Client: Which surface of the target, a DsrE/DsrF-like family protein from Methanoregulaceae, does this nanobody cover?

Target: MRRTLTVTWRPRTSDPPPCAVCSDSGLAFLELLSSVIPVLERDGIGVVFGKELSGPDISTDDRGFFLNDRPLEDLLRECDRAQFICHSSRCQAFVPAVEIVRDEQGARCIRAPEMLFRKAILLSLE

Starting binder: EVQLLESGGGEVQPGGSLRLSCAASGFTFRIFVMSWYRQAPGKQREWVSIINFNGNTKYAESVKGRFTISRDNAKNTLYLQMSSLRAEDTAVYYCAKTKGMDGLDPDEPPAYWGQGTLVTVKP

This is the structural model for those sequences.
Amino acid sequence: MRRTLTVTWRPRTSDPPPCAVCSDSGLAFLELLSSVIPVLERDGIGVVFGKELSGPDISTDDRGFFLNDRPLEDLLRECDRAQFICHSSRCQAFVPAVEIVRDEQGARCIRAPEMLFRKAILLSLE
Amino acid sequence: EVQLLESGGGEVQPGGSLRLSCAASGFTFRIFVMSWYRQAPGKQREWVSIINFNGNTKYAESVKGRFTISRDNAKNTLYLQMSSLRAEDTAVYYCAKTKGMDGLDPDEPPAYWGQGTLVTVKP
Repeated sequence: MRRTLTVTWRPRTSDPPPCAVCSDSGLAFLELLSSVIPVLERDGIGVVFGKELSGPDISTDDRGFFLNDRPLEDLLRECDRAQFICHSSRCQAFVPAVEIVRDEQGARCIRAPEMLFRKAILLSLE
Repeated sequence: EVQLLESGGGEVQPGGSLRLSCAASGFTFRIFVMSWYRQAPGKQREWVSIINFNGNTKYAESVKGRFTISRDNAKNTLYLQMSSLRAEDTAVYYCAKTKGMDGLDPDEPPAYWGQGTLVTVKP
């Protein structure tokens, strides 16, 4: 189990921070982190934040936040799939709980239930 | 719940100095952009200064070179060091929290405000 949660994002320029929102509560991911950090720190897990500016030789990826170098989007989708359990030959098709929405300017926002964000944080620490 | 409690206001002579403090609670202070605003009597509230989670700062032109914003993340406290004070700096000063970490955009409205602290610079 890792003892540090490193939260980063990789803006191309001065773009705003990534959009990630809990679909059920409307809580922004940063506000969720703000409430989770005291619990993690009480348990001896340090939380570190950083921004990695894009250089001329580095491919930019606006996929949002990274938790311990893993994209938050990938962690969310992995947790989403892990919750899907098929117990019979008549299983329903997997219905994703992770959504990508876009505003009028085309900016991405990832949405998922709050519980998946919490599980993604834990998964990043394995 | 987010709470922002300003202090350090008072009366001061022109050319004098004051240090304002804002005690923050109810959120993880170190990860958010914090700012100062002020409202003079009969005027609209105006932006003064802003500081992001990394300590990068920006100032309104009217205060540049005279005011210094800073933060102490260990004490969950935002500061405004004011020097070379002028009568036009008389206002209620407000601490404000945004929802962002890194942006220094003064046009982005804050999510939460403190109660304010009065600074009076005597003529």

Consultant: It covers one face of a helix and the neighbouring strands. Every structure and outcome here is a computed prediction, unconfirmed by experiment. Numbering is sequential along each chain, with no antibody scheme, and each variant is built on and compared with the incumbent, the best design so far.

Client: In the binder's CDR1, Thr28 hydrogen-bonds to target Ser34 and rests against Ile37, while Phe32 covers target Leu30, Glu31 and Ser34. Do Thr28 to Lys and Phe32 to Leu make a weaker binder?

Consultant: Yes, a far weaker one is predicted, with no reliable placement on the target. Both replacements alter helix contacts, so either could be responsible.

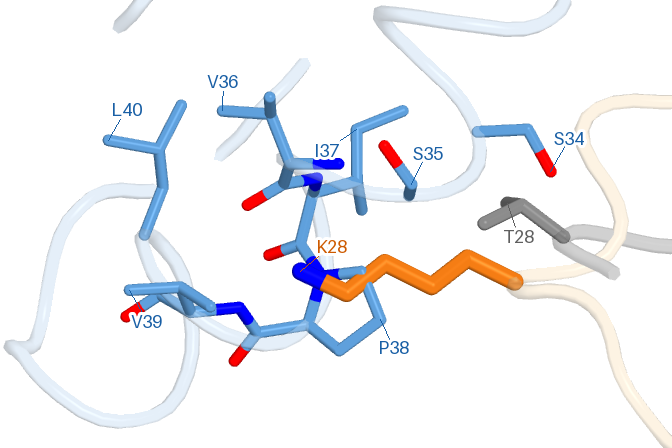
Thr28 to Lys, overlaid on the incumbent's pose near target Ser34 and Ile37, with the old side chain gray, the new orange and target residues blue. In every panel, a dashed line is a polar contact in that particular model; only those that persist from model to model count as bonds in the text.

Client: Does Thr28 to Ser alone, at that Ser34 and Ile37 contact, disrupt association?

Consultant: Yes, predicted association suffers severely, and the docking is uncertain. Serine keeps the hydroxyl, so threonine's methyl probably matters, for packing or for orienting the hydrogen bond.

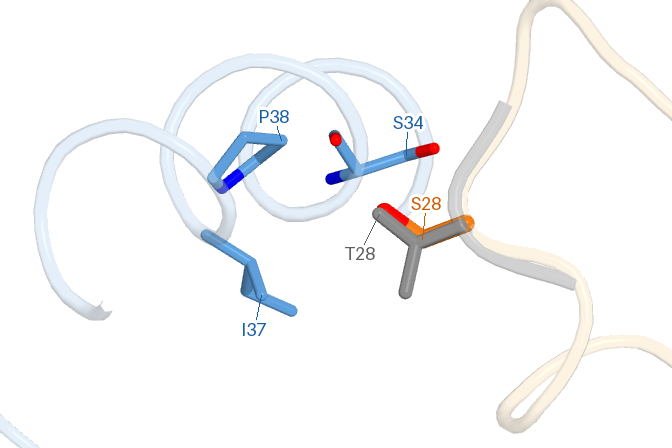
Thr28 to Ser, overlaid near target Ser34, Ile37 and Pro38.

Client: Asn54 to Gln in CDR2 and Gly103 to Ser in CDR3 replace residues with no consistent target contact. This variant and the incumbent bind about equally: true or false?

Consultant: False; it is predicted to bind better and becomes the incumbent. Ser103 grazes target Pro17 and Gln54 finds no regular partner, while binder Ile31 and Phe53 lose their packing against target Ile37 and Trp9, respectively. These contacts don't explain the gain.

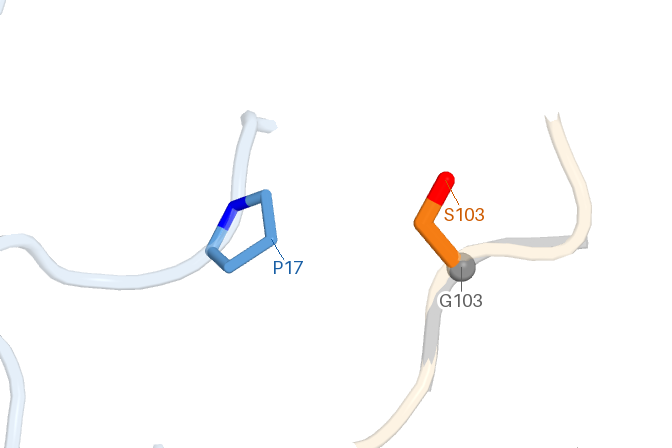
Gly103 to Ser beside target Pro17.

Client: Binder Arg30 forms a salt bridge with target Glu41 and a hydrogen bond to Val47's backbone. Binder Met101 lies against target Leu30, Phe49 and Phe65. Is the binder improved by Arg30 to Phe with Met101 to Leu?

Consultant: It appears not; predicted binding worsens greatly, leaving no dependable complex. Phenylalanine cannot make arginine's polar contacts, though the branched leucine may also fit poorly.

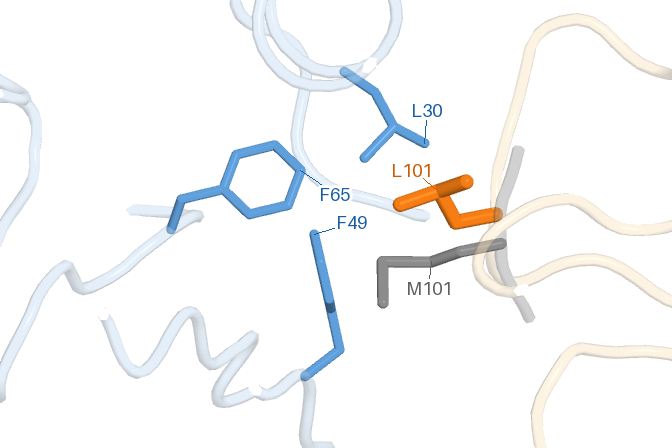
Met101 to Leu, overlaid near target Leu30, Phe49 and Phe65.

Client: Binder Thr28 still holds target Ser34, and Gly100 brushes target Leu30. Does Thr28 to Asn with Gly100 to Met weaken binding?

Consultant: Yes, sharply in the prediction, with no settled pose. Losing threonine's fit or glycine's flexibility could explain it.

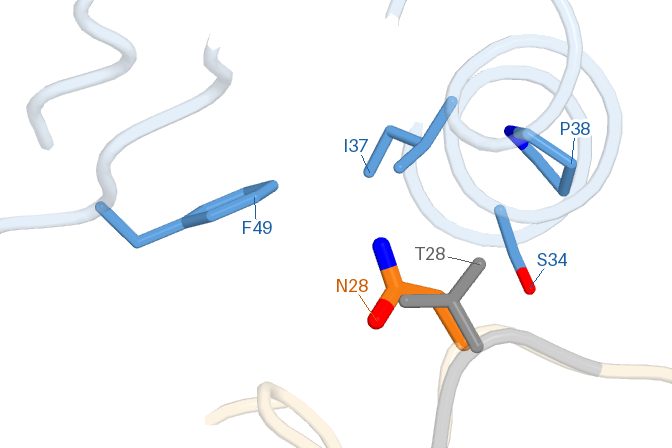
Thr28 to Asn, overlaid near target Ser34, Ile37 and Phe49.

Client: Does Thr28 to Asn by itself, at the same helix contact, make a weaker binder?

Consultant: Yes, much weaker as modelled, and again not reliably docked, so this replacement suffices. Asparagine can hydrogen-bond, but presumably lacks the compact, beta-branched shape that suits this spot.

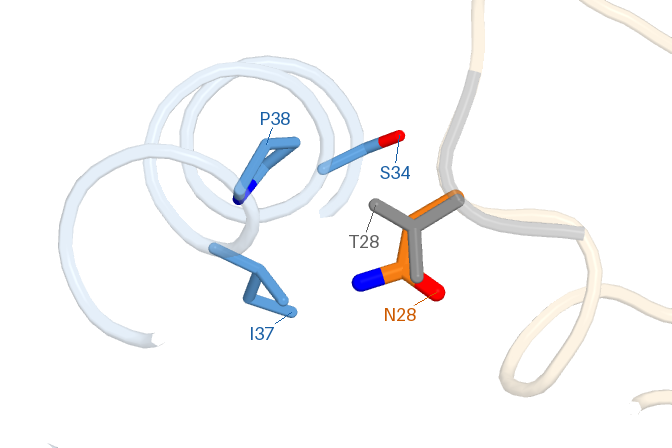
Thr28 to Asn, overlaid near target Ser34, Ile37 and Pro38.

Client: Does Phe32 to Gly, removing the ring over target Leu30, Glu31 and Ser34, disrupt association?

Consultant: Yes, computed association is badly disrupted, and no clear arrangement emerges. Glycine probably leaves that stretch of helix uncovered and loosens CDR1.

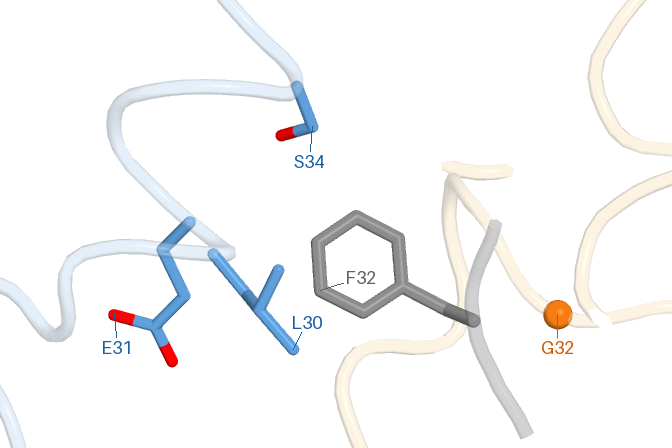
Phe32 to Gly beside target Leu30, Glu31 and Ser34.

Client: Binder Ile31 sits against target Ser34 and Phe49, next to Phe32 on the helix. Ile31 to Asn with Phe32 to Thr leaves binding about equal: true or false?

Consultant: False; expected binding is far worse, with no trustworthy pose. Making both neighbours polar likely strips away hydrophobic packing.

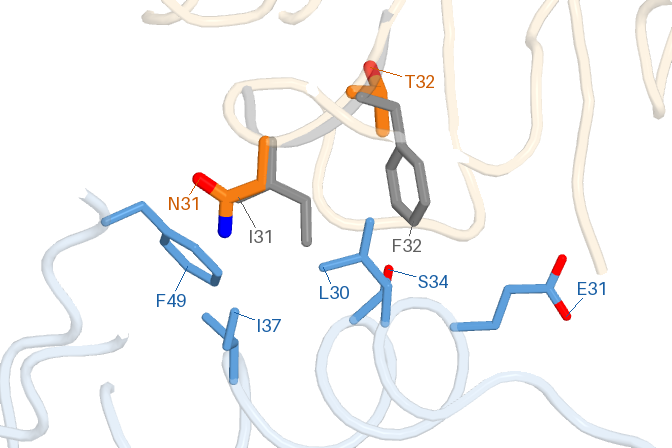
Ile31 to Asn and Phe32 to Thr, overlaid near target Leu30, Ser34 and Phe49.

Client: Binder Asp102 leans on target Trp9 and forms a salt bridge with Lys51. Is the binder improved by Asp102 to Gln, plus Ile31 to Val beside target Phe49?

Consultant: It appears not; modelled binding falls steeply and the placement is unresolved. Glutamine removes the charge and valine shortens the reach, and either might be costly.

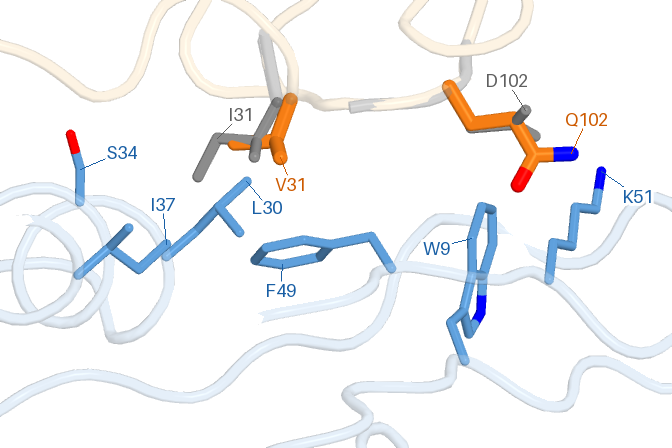
Asp102 to Gln and Ile31 to Val, overlaid near target Trp9, Phe49 and Lys51.

Client: In CDR2, Phe53 lies along the target strand at Phe49, Gly50 and Lys51. Does Phe53 to His weaken binding?

Consultant: Yes, the predicted loss is large. The binder still docks, and its Ile31 regains target Ile37, but His53 only skims Phe49. A smaller, more polar ring seems to cover this strand poorly.

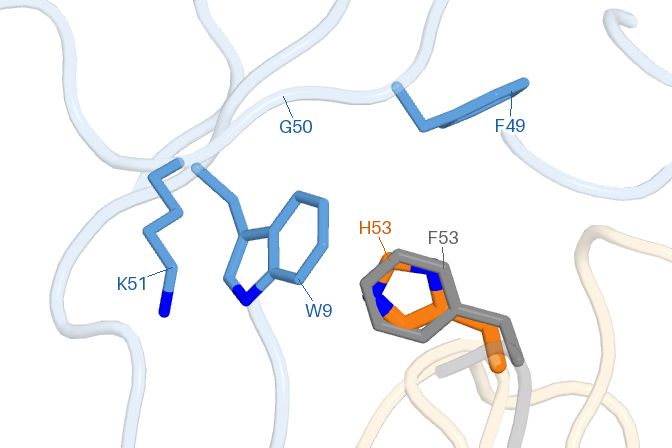
Phe53 to His beside target Phe49, Gly50 and Lys51.

Client: Binder Ile31 and Phe53 both touch target Phe49. Do Ile31 to Phe and Phe53 to Glu make a weaker binder?

Consultant: Yes, far weaker by prediction, without a convincing complex. The added ring may crowd the helix, or the charge may sit badly on a nonpolar patch.

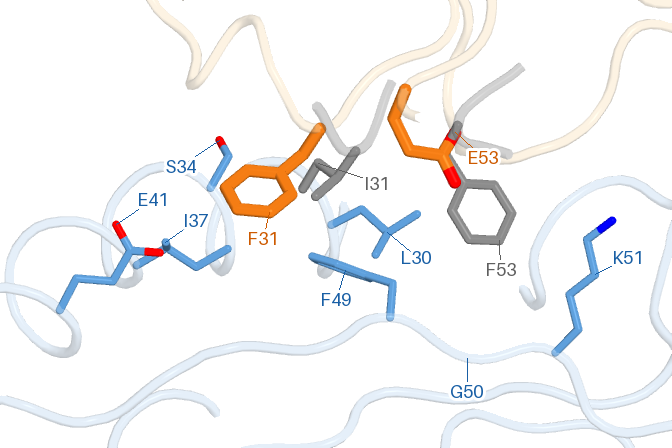
Ile31 to Phe and Phe53 to Glu beside target Ser34, Phe49 and Lys51.

Client: Binder Lys97 now only grazes target Glu31. Does Lys97 to Arg, with Ile31 to Met at the target's Ser34 and Phe49, disrupt association?

Consultant: Yes, modelled association drops heavily, and the pose is doubtful. Charge and hydrophobicity are preserved, which points to shape at one or both positions.

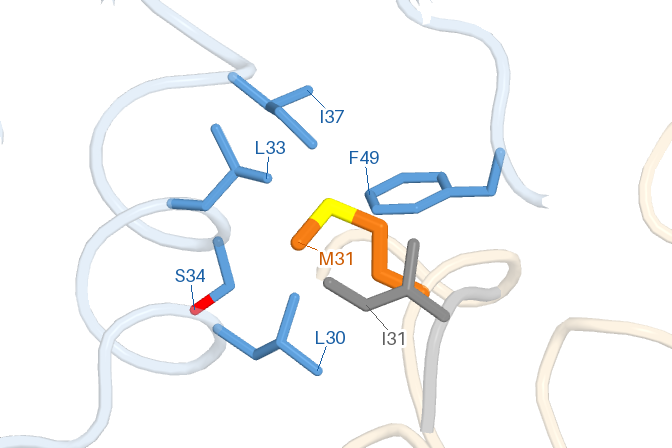
Ile31 to Met beside target Ser34, Ile37 and Phe49.

Client: Arg30 to His changes the partner of target Glu41 and Val47. Binding stays about equal: true or false?

Consultant: False; it is predicted to be far worse, with no secure docking. Histidine is shorter and mostly neutral, so it probably cannot maintain the salt bridge and backbone hydrogen bond.

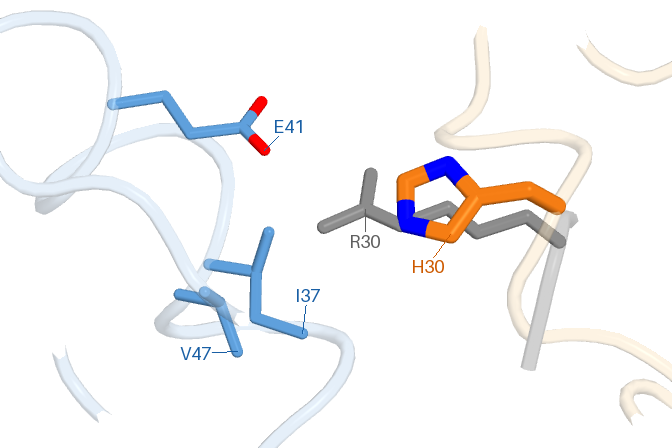
Arg30 to His beside target Ile37, Glu41 and Val47.

Client: Is the binder improved by Phe32 to Leu alone, over target Leu30, Glu31 and Ser34?

Consultant: It appears not; computed binding is much poorer, and the contacts are uncertain. Hydrophobicity alone seems insufficient where a broad, flat ring lies on the helix.

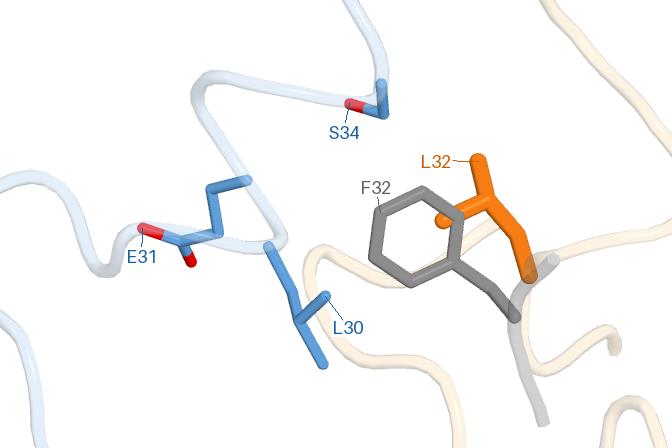
Phe32 to Leu beside target Leu30, Glu31 and Ser34.

Client: Take Phe32 to Tyr at that helix patch, with Asp102 to Pro at target Trp9 and Lys51. Does the pair weaken binding?

Consultant: Yes, predicted binding is far weaker, with no credible placement. Proline removes the charge and constrains the backbone, so the loss can't be pinned on tyrosine's hydroxyl.

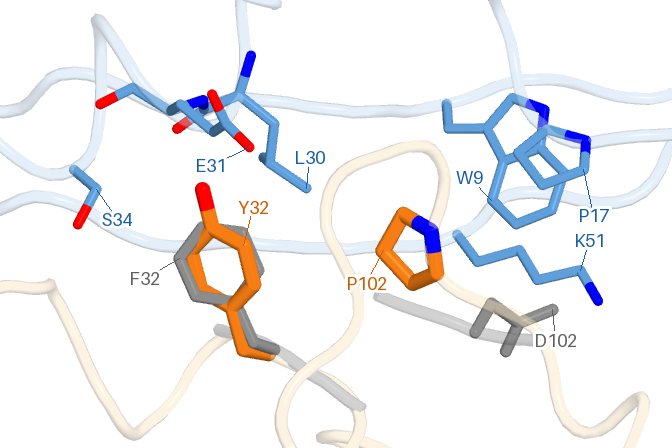
Asp102 to Pro and Phe32 to Tyr, overlaid near target Trp9, Glu31 and Lys51.

Client: In CDR3, Thr98 has no lasting target contact, and Lys99 brushes target Leu30 and Glu31. Do Thr98 to Gly and Lys99 to His make a weaker binder?

Consultant: No, a stronger one is predicted, and it becomes the incumbent. Gly98 just reaches target Glu31, and His99 keeps the same light contacts. That explains little, though the loop may settle more easily.

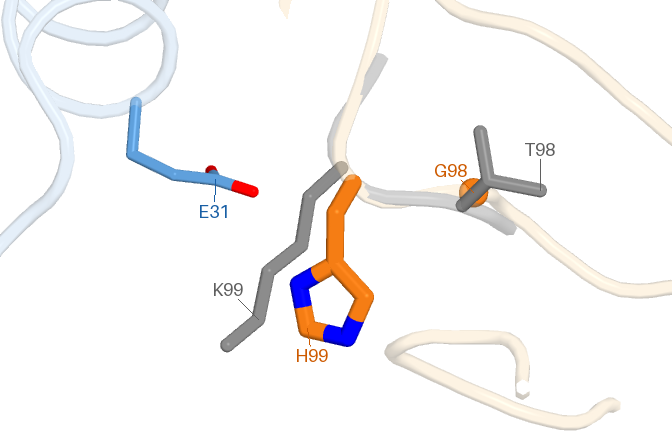
Thr98 to Gly and Lys99 to His beside target Glu31.

Client: Binder Met101 now rests on target Leu30 and Phe49. Does Met101 to Phe disrupt association?

Consultant: No, predicted association is promoted, making this the incumbent. Phe101 keeps both contacts and adds target Trp9, Pro18 and Phe65, while binder Phe53 picks up target Lys51. The larger ring likely fills this aromatic-rich hollow more completely.

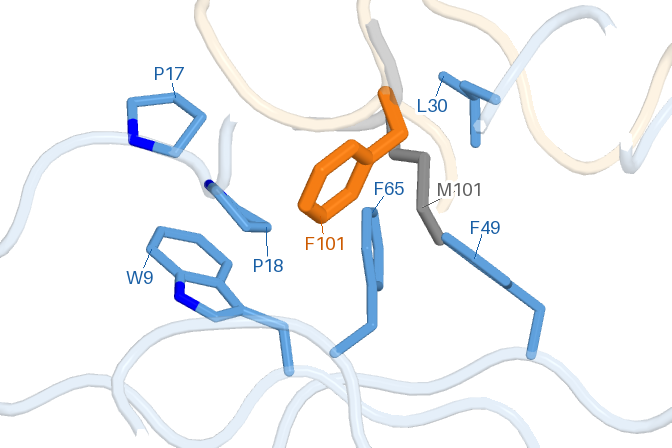
Met101 to Phe among target Trp9, Pro18, Leu30, Phe49 and Phe65.

Client: Phe101 to Ser in that hollow, with Thr28 to Leu at target Ser34 and Ile37, leaves binding about equal: true or false?

Consultant: False; expected binding is far worse, with no well-defined complex. Serine probably leaves the hollow empty and leucine lacks threonine's hydroxyl, but their effects can't be separated.

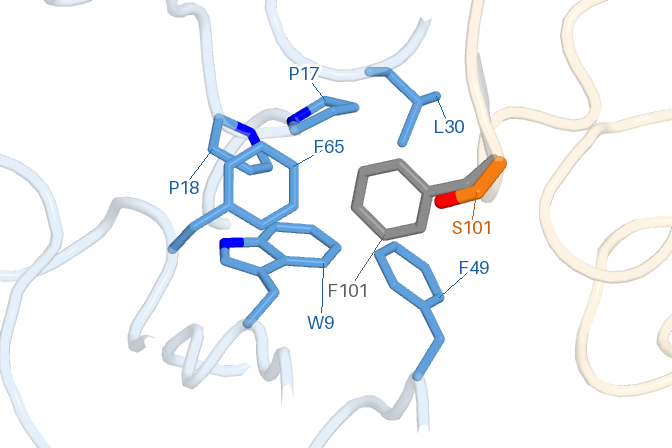
Phe101 to Ser, overlaid near target Trp9, Leu30, Phe49 and Phe65.

Client: Which design ranks best overall?

Consultant: The one carrying Asn54 to Gln, Thr98 to Gly, Lys99 to His, Met101 to Phe and Gly103 to Ser. It is predicted to bind far better than the start, through a confidently modelled interface where Gln54 also meets target Lys51.

Its sequence: EVQLLESGGGEVQPGGSLRLSCAASGFTFRIFVMSWYRQAPGKQREWVSIINFQGNTKYAESVKGRFTISRDNAKNTLYLQMSSLRAEDTAVYYCAKGHGFDSLDPDEPPAYWGQGTLVTVKP

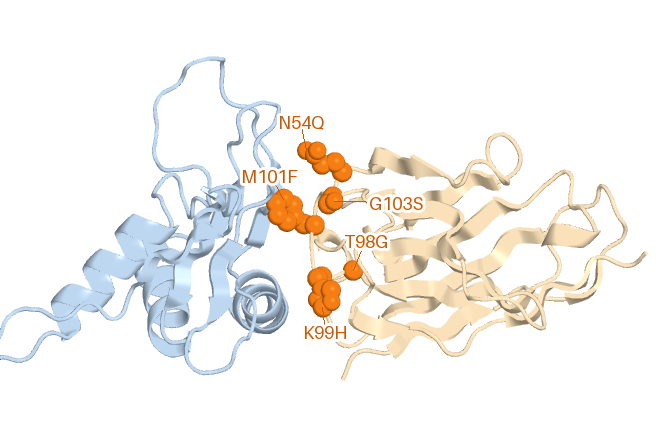
The final complex, with the target pale blue, the binder pale orange and side chains that differ from the start as orange spheres.

Client: What does this target want from a binder?

Consultant: Along the helix, the predictions favor a closely fitted CDR1: Thr28, with both hydroxyl and methyl, at target Ser34 and Ile37; a long, positive Arg30 for target Glu41; and an aromatic Phe32 over target Leu30. Around target Phe49, they favor nonpolar rings at binder positions 53 and 101.

The best design also keeps Ile31 between helix and strand, and salt bridges from binder Lys97 and Asp102 to target Glu31 and Lys51, respectively. The evidence for those three positions is less direct, since they change only in paired replacements.

The predictions argue against shrinking the contact rings, making them polar or removing Arg30's charge. Even conservative replacements such as Thr28 to Ser and Phe32 to Leu fare badly, while there appears to be more freedom at binder positions 54, 98, 99 and 103, on the fringe of the interface.